The target is the delta subunit of 2-oxoglutarate ferredoxin oxidoreductase from Desulfovibrio.

Target sequence: MSAEKKTFTVRVNAERCKACGYCKEMCPKQVYDFGEELNAAGYKYMAVVAMERCIGCRTCMMVCPDFATQVDDND

Starting nanobody, numbered sequentially along its chain: QLQLVESGGGLVQAGGSMRLSCAASGTSSNYIFGWHRQAPGKQRELVAKIDDGKPAYDDSVKGRFTISRDNTKNTVYLQMNSLKVEDTAVYYCAAFNPYYPYDDYWGQGTQVTVSS

All structures and binding outcomes here were computed, and none was measured in an experiment.

The first mutant was p.Gly34Pro/p.Asp104Gly. In the binder, Gly34 of CDR1 had grazed target Met62, and Asp104 of CDR3 had rested against target Cys57. The pair was predicted to make binding far inferior to that of the starting design. No reliable bound arrangement emerged. Proline may have distorted the backbone, or glycine loosened CDR3, but the two effects could not be separated.

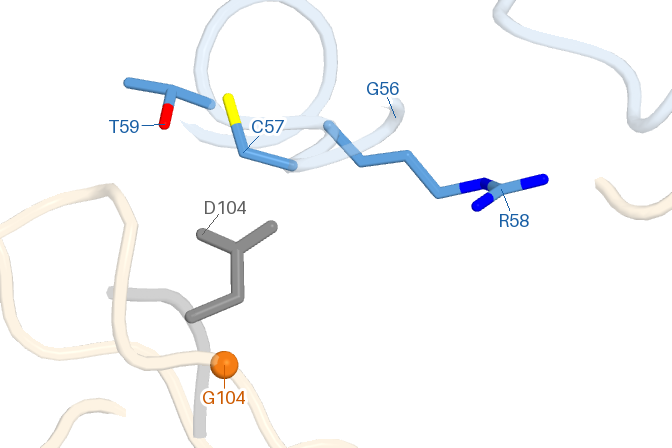
Binder p.Asp104Gly beside target Cys57, Arg58 and Thr59, with the old side chain gray, the new one orange and target residues blue. Each close-up shows one of several predicted models, with close polar atoms joined by dashes; the text counts only contacts that most of the models share.

Next came p.Ile32Val/p.Lys49Tyr. Binder Ile32 had brushed target Met62 and Val63, while Lys49 in CDR2 had hydrogen-bonded to the target backbone at Met62 and Cys64 and lain against Met62 and Phe67. Predicted affinity worsened sharply. The complex could not be modelled with confidence, perhaps because tyrosine was too bulky for the lysine's site, although valine may have contributed.

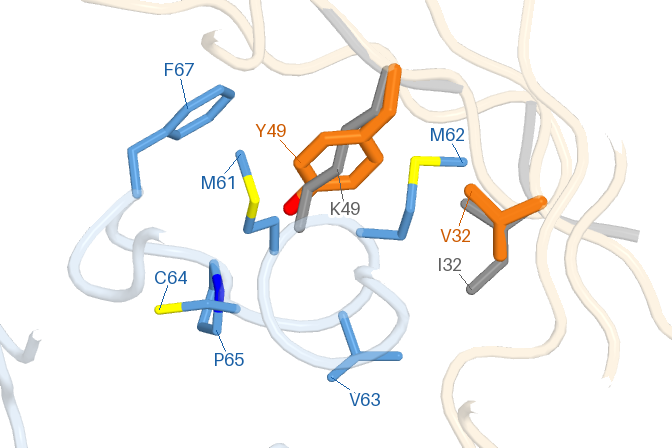
Binder p.Ile32Val/p.Lys49Tyr, overlaid on the earlier pose, near target Met62, Val63, Cys64 and Phe67.

In p.Ile32Leu/p.Gly34Leu, two CDR1 residues that lightly touched target Met62 became leucine. Affinity was predicted to be severely compromised. No dependable pose was found. Glycine has no side chain, so one plausible reading is that position 34 lacked room for leucine, though neither mutation was tested alone.

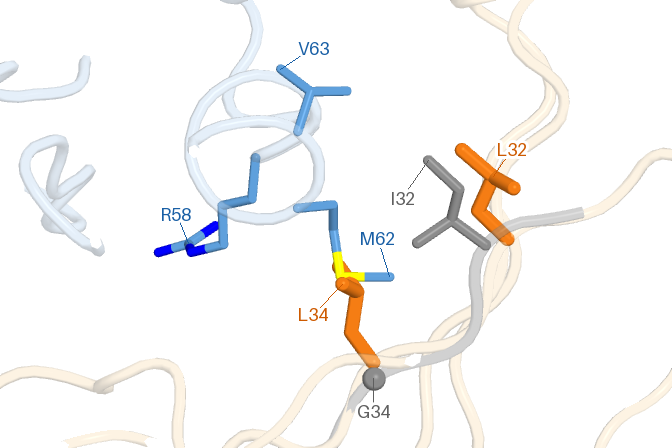
Binder p.Ile32Leu/p.Gly34Leu, overlaid on the earlier pose, near target Arg58, Met62 and Val63.

The mutation p.Asp58Met replaced a CDR2 residue that formed a salt bridge with target Arg16 and leaned on target Phe67. Versus the starting design, this mutant was predicted to be a much weaker binder. Its placement was uncertain. Methionine can pack against an aromatic ring but cannot offset arginine's charge, so the missing salt bridge was the likely cost.

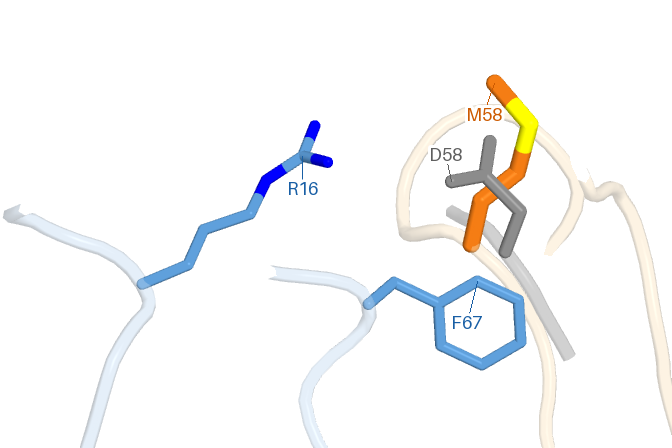
Binder p.Asp58Met beside target Arg16 and Phe67.

Binder Ala56, also in CDR2, sat against target Phe67 and was enlarged by p.Ala56Tyr. Under this mutation, computed affinity fell steeply. No trustworthy complex remained. Two aromatic rings can stack favorably, but here there was probably room only for a small side chain.

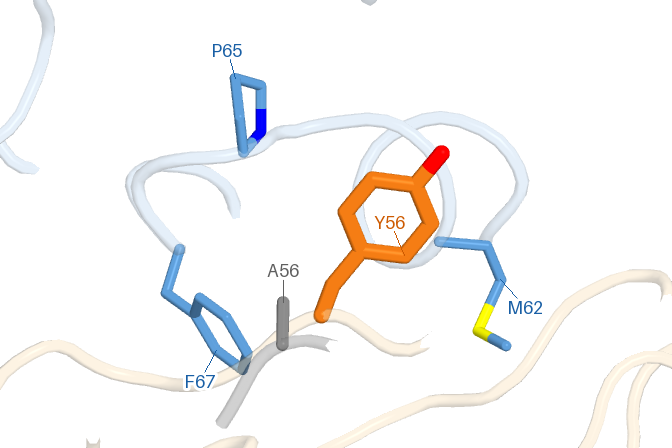
Binder p.Ala56Tyr beside target Met62, Pro65 and Phe67.

At the base of CDR3, p.Ala94Asp changed a residue in marginal contact with target Met62. It presumably made the binder far inferior to the starting design in modelled binding. The pose was unresolved. A carboxylate is costly to shield from water, and a neighboring methionine would likely have offered little compensation.

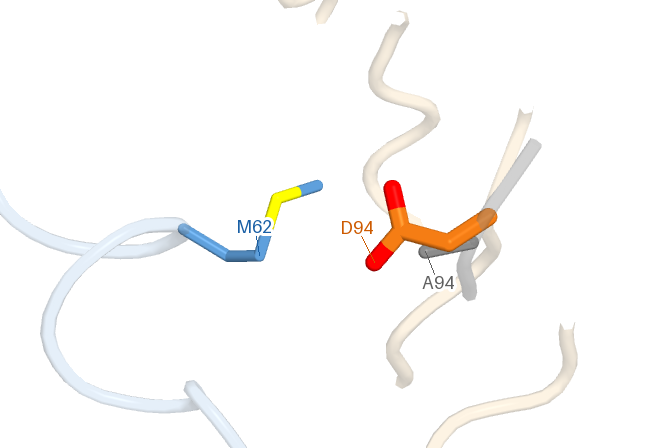
Binder p.Ala94Asp beside target Met62.

The mutation p.Lys49Ile changed only the binder lysine that bonded to the target backbone at Met62 and Cys64. Expected affinity worsened greatly. No convincing pose was obtained. Isoleucine keeps a hydrocarbon surface, but its side chain donates no hydrogen bonds, which suggested that packing alone was insufficient here.

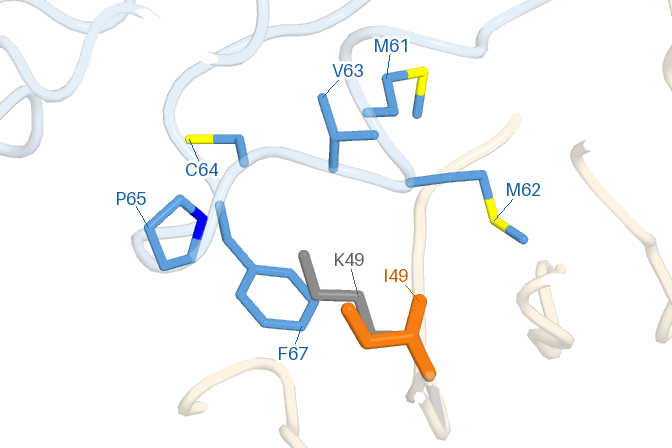
Binder p.Lys49Ile, overlaid on the earlier pose, near target Met62, Cys64 and Phe67.

With p.Tyr57Arg, a CDR2 residue that skimmed target Phe67 acquired a positive charge. Modelled affinity was heavily compromised. The binder could not be placed reliably, and so faint an original contact did not explain so large a loss.

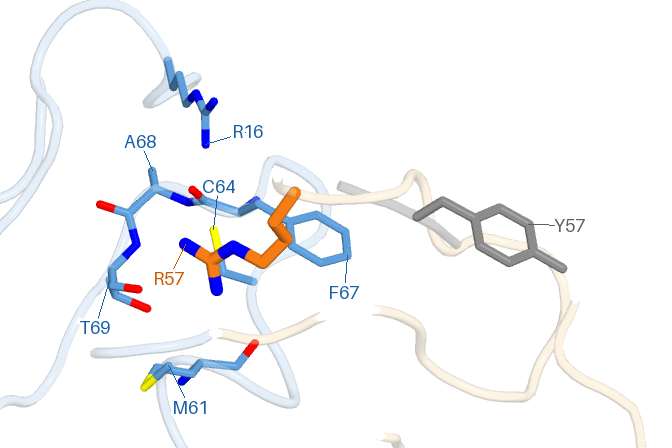
Binder p.Tyr57Arg, overlaid on the earlier pose, near target Arg16, Met61 and Phe67.

The mutant p.Phe33Gln/p.Pro101Tyr altered two loops. Binder Phe33 had just reached target Met62, and Pro101 had lightly met target Met26, Pro28 and Thr59. Against the starting design, still the best design so far, it was predicted to bind much more weakly. No clear bound structure resulted. Either mutation might have disturbed the binder's own shape, by removing aromatic support or proline's rigidity.

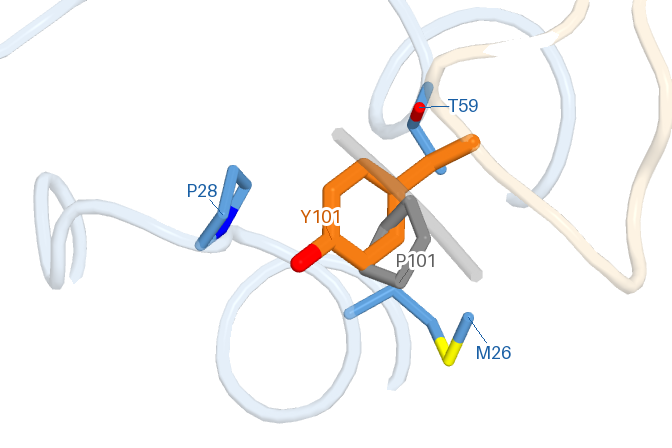
Binder p.Pro101Tyr beside target Met26, Pro28 and Thr59.

The mutation p.Asp103Leu replaced a CDR3 residue that had no lasting contact with the target. Predicted affinity went up, and the mutation was carried forward. Leu103 made no steady contact either, but neighboring binder Asp104 gained a hydrogen bond to target Thr59. The benefit was probably indirect, with the loss of one of two adjacent negative charges letting the loop settle differently.

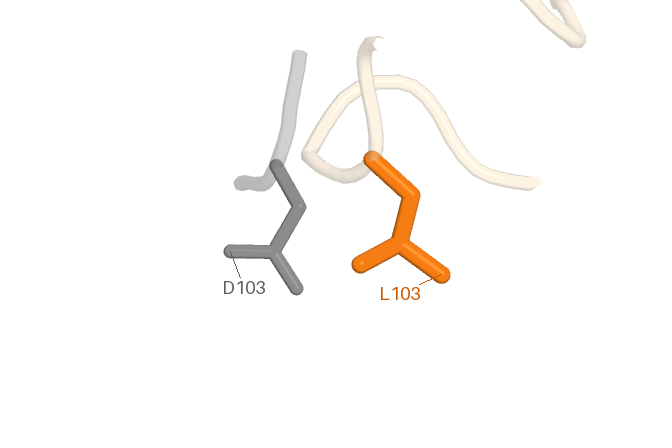
Binder p.Asp103Leu, with no target residue close enough to draw.

Onto that design went p.Pro98Ala/p.Asp104Met. Binder Pro98 had grazed target Met26, and Asp104 had held the hydrogen bond to target Thr59. The pair was predicted to make the binder far superior to the best design so far, and both mutations were kept.

Ala98 still only grazed Met26, whereas Met104 lay against target Thr59 and Met62. Binder Pro101 gained contact with target Met26, which binder Phe96 gave up, and formed a backbone hydrogen bond to Thr59. A flexible, nonpolar methionine plausibly suited this largely hydrophobic surface better than aspartate, although this mutant alone could not divide the credit.

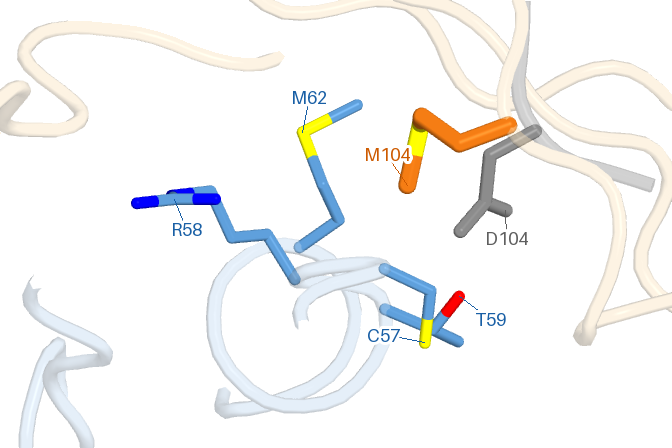
Binder p.Asp104Met beside target Cys57, Arg58, Thr59 and Met62.

Next, p.Phe96Gln removed a CDR3 ring that pressed against target Thr59, Met62 and Val63. Computed affinity worsened markedly. Gln96 hydrogen-bonded to the Thr59 backbone and still met Met62, but no longer packed against Thr59 or Val63, and binder Lys49 lost its packing with Met62. The new hydrogen bond apparently could not repay the loss of broad nonpolar coverage.

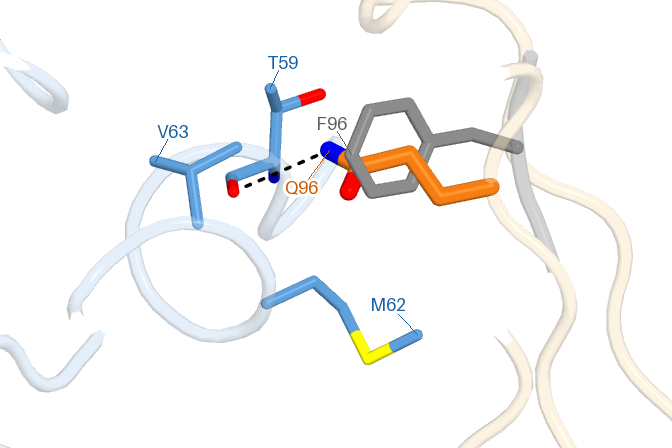
Binder p.Phe96Gln beside target Thr59, Met62 and Val63.

The mutant p.Lys49His/p.Ala56Ser changed the binder's hydrogen-bond donor to target Met62 and Cys64, along with the alanine against target Phe67. Predicted affinity was essentially unaltered, and the pair was not kept. His49 reproduced the lysine's backbone bonds and packing, and Ser56 still met Phe67. Unlike isoleucine, histidine can donate hydrogen bonds, and it is smaller than tyrosine, which may explain its fit. Serine presumably remained small enough.

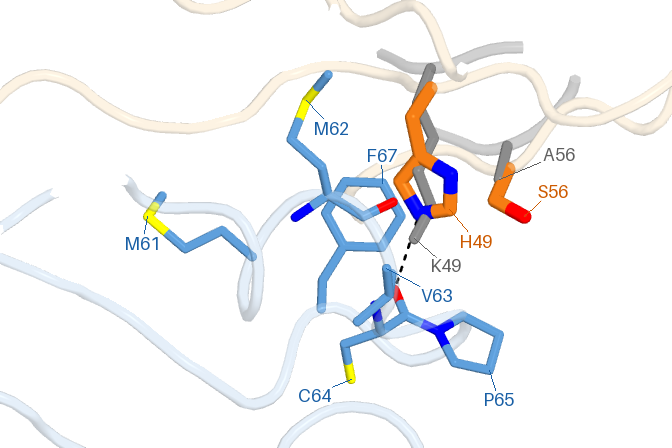
Binder p.Lys49His/p.Ala56Ser beside target Met62, Cys64 and Phe67.

In p.Tyr57Ile/p.Met104Asp, the binder tyrosine at the edge of target Phe67 was replaced, and the methionine against target Thr59 and Met62 reverted to aspartate. Versus the best design so far, this was predicted to be a much weaker binder. Ile57 still skimmed Phe67, Asp104 only brushed target Cys57, and binder Asp59 lost a salt bridge to target Arg16. The missing methionine packing was a likely cause, though not isolated here.

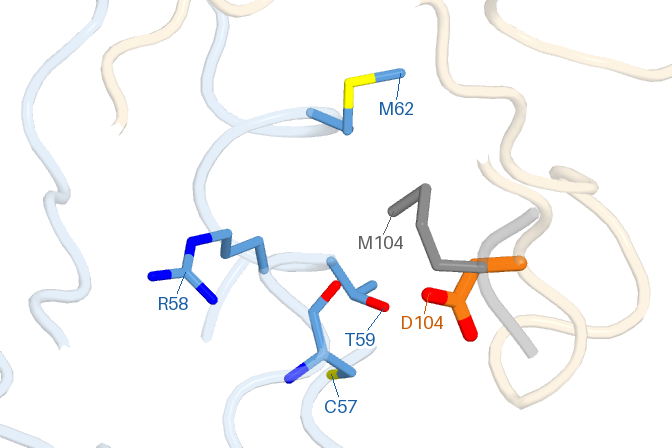
Binder p.Met104Asp beside target Cys57, Arg58, Thr59 and Met62.

The same reversion appeared in p.Ile32Phe/p.Met104Asp, which also enlarged a binder residue in faint contact with target Met62. Modelled affinity dropped steeply. Phe32 stayed peripheral, and Asp104 merely grazed target Gly56 and Cys57. Binder Gln43 lost its bond to the target Asp73 backbone, binder Asp59 its salt bridge, and binder Phe96 its contact with target Thr59. The shared reversion pointed toward a need for nonpolar packing at position 104.

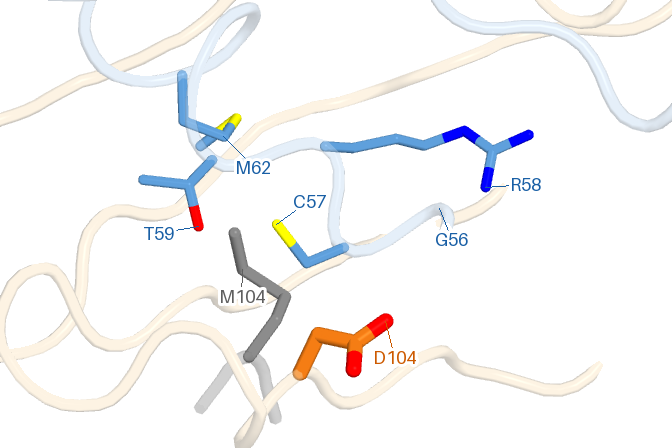
Binder p.Met104Asp beside target Gly56, Cys57, Thr59 and Met62.

The mutant p.Phe33Tyr/p.Gly34Tyr put tyrosines at adjacent CDR1 positions that had scarcely reached target Met62. It was expected to make binding far inferior to that of the best design so far. No credible pose emerged. Crowding at position 34 seemed likelier than trouble from an added hydroxyl at 33, but the effects were not separated.

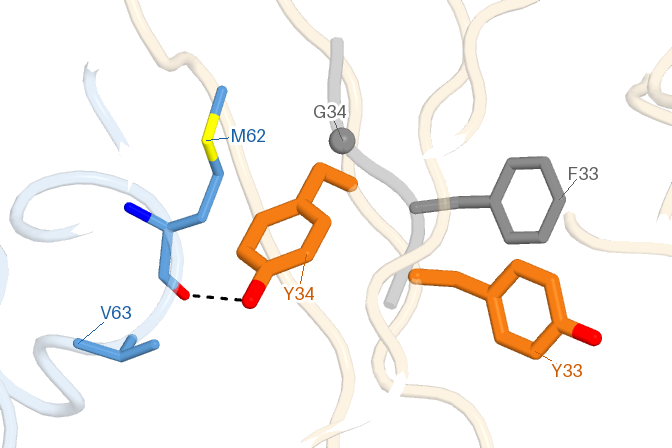
Binder p.Phe33Tyr/p.Gly34Tyr beside target Met62 and Val63.

With p.Gly34Asp, the binder glycine bordering target Met62 was changed alone. Predicted affinity worsened greatly. Asp34 made only glancing contact with target Met61 and Met62, but its surroundings rearranged. Binder Leu46 lost both methionines, binder His36 shifted from Met62 to Met61, and binder Trp106 picked up Met62. Binder Arg44 also came near the like charge of target Arg58. Glycine had probably left the space that Met62 needed to seat properly.

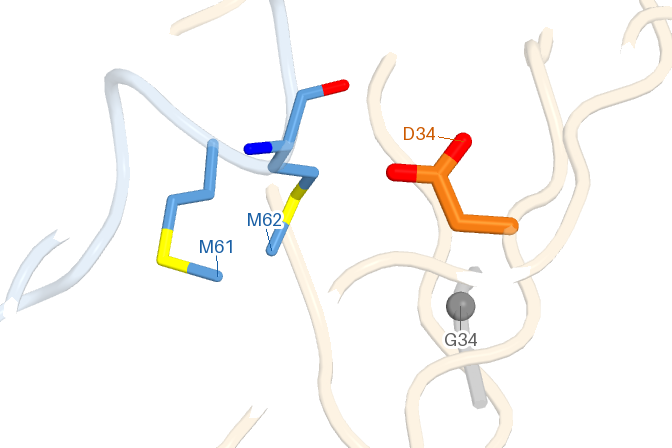
Binder p.Gly34Asp beside target Met61 and Met62.

The pair p.Tyr57Arg/p.Ala95Ser changed binder residues that lightly touched target Phe67 and Met62, respectively. Computed affinity was about the same, and neither mutation was kept. Both light contacts persisted, while binder Asp59 lost its salt bridge to target Arg16. The contacts did not explain why Arg57 was tolerated now and not earlier; the revised CDR3 or Ser95 may have compensated.

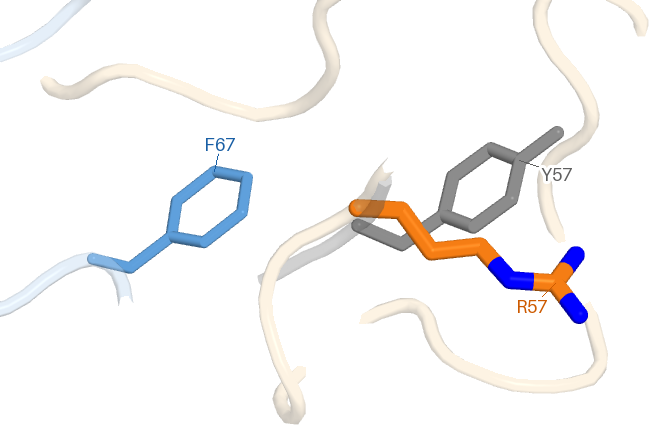
Binder p.Tyr57Arg beside target Phe67.

The mutation p.Ile32Phe, on its own, enlarged the binder residue on the fringe of target Met62. Versus the best design so far, it was predicted to give a roughly equal binder, and it was not adopted. Phe32 remained marginal, and binder Asp59 again lost its salt bridge, which thus appeared dispensable. This result implicated p.Met104Asp in the large loss seen when the two mutations were combined.

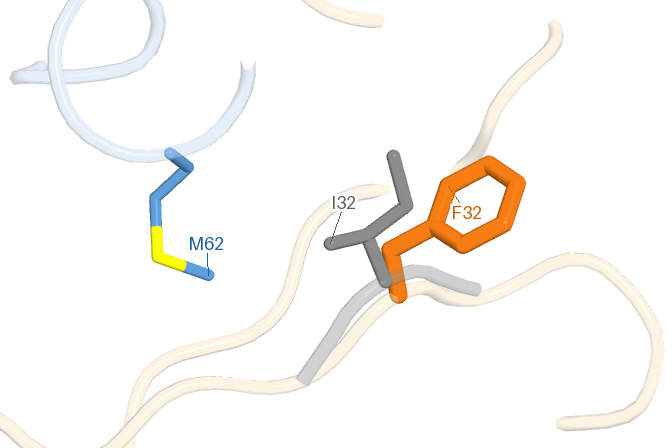
Binder p.Ile32Phe beside target Met62.

The best design overall carried p.Pro98Ala/p.Asp103Leu/p.Asp104Met. Its interface was modelled with confidence, and it was predicted to bind far better than the start.

Final sequence: QLQLVESGGGLVQAGGSMRLSCAASGTSSNYIFGWHRQAPGKQRELVAKIDDGKPAYDDSVKGRFTISRDNTKNTVYLQMNSLKVEDTAVYYCAAFNAYYPYLMYWGQGTQVTVSS

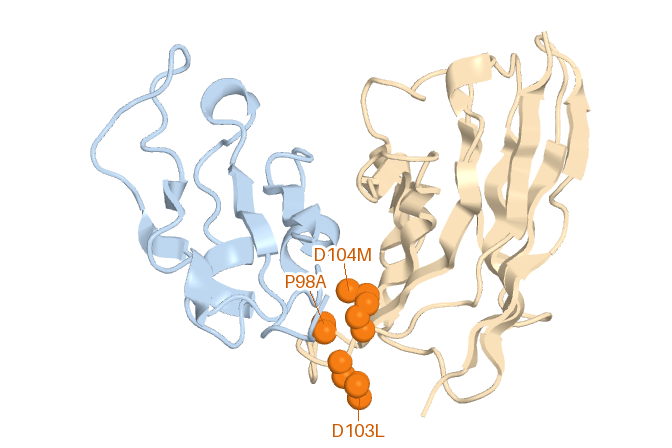
The whole final complex, with the target pale blue, the binder pale orange and the side chains that differ from the start as orange spheres.

The predictions favored a binder that covered target Thr59, Met62 and Val63 with nonpolar side chains, notably an aromatic ring at binder position 96 and methionine at 104, helped indirectly by leucine at 103. In CDR2 they favored a hydrogen-bond donor that fitted position 49, lysine or histidine, a small residue at 56 against target Phe67, and an acid at 58 facing target Arg16.

Other contacts were never tested singly. Binder Pro101 and Tyr102 met target Met26 and Pro28, while framework His36 and Leu46 flanked target Met62. Framework Gln43, Arg44 and Trp106 held target Asp72 and Asp73, Gln70, and Arg58, respectively.

The predictions argued against bulk at binder position 56, aspartate at 94 or 104, and trading the ring at 96 for a polar side chain. They also favored keeping Gly34, since every mutant that replaced it fared far worse despite its slight contact with the target.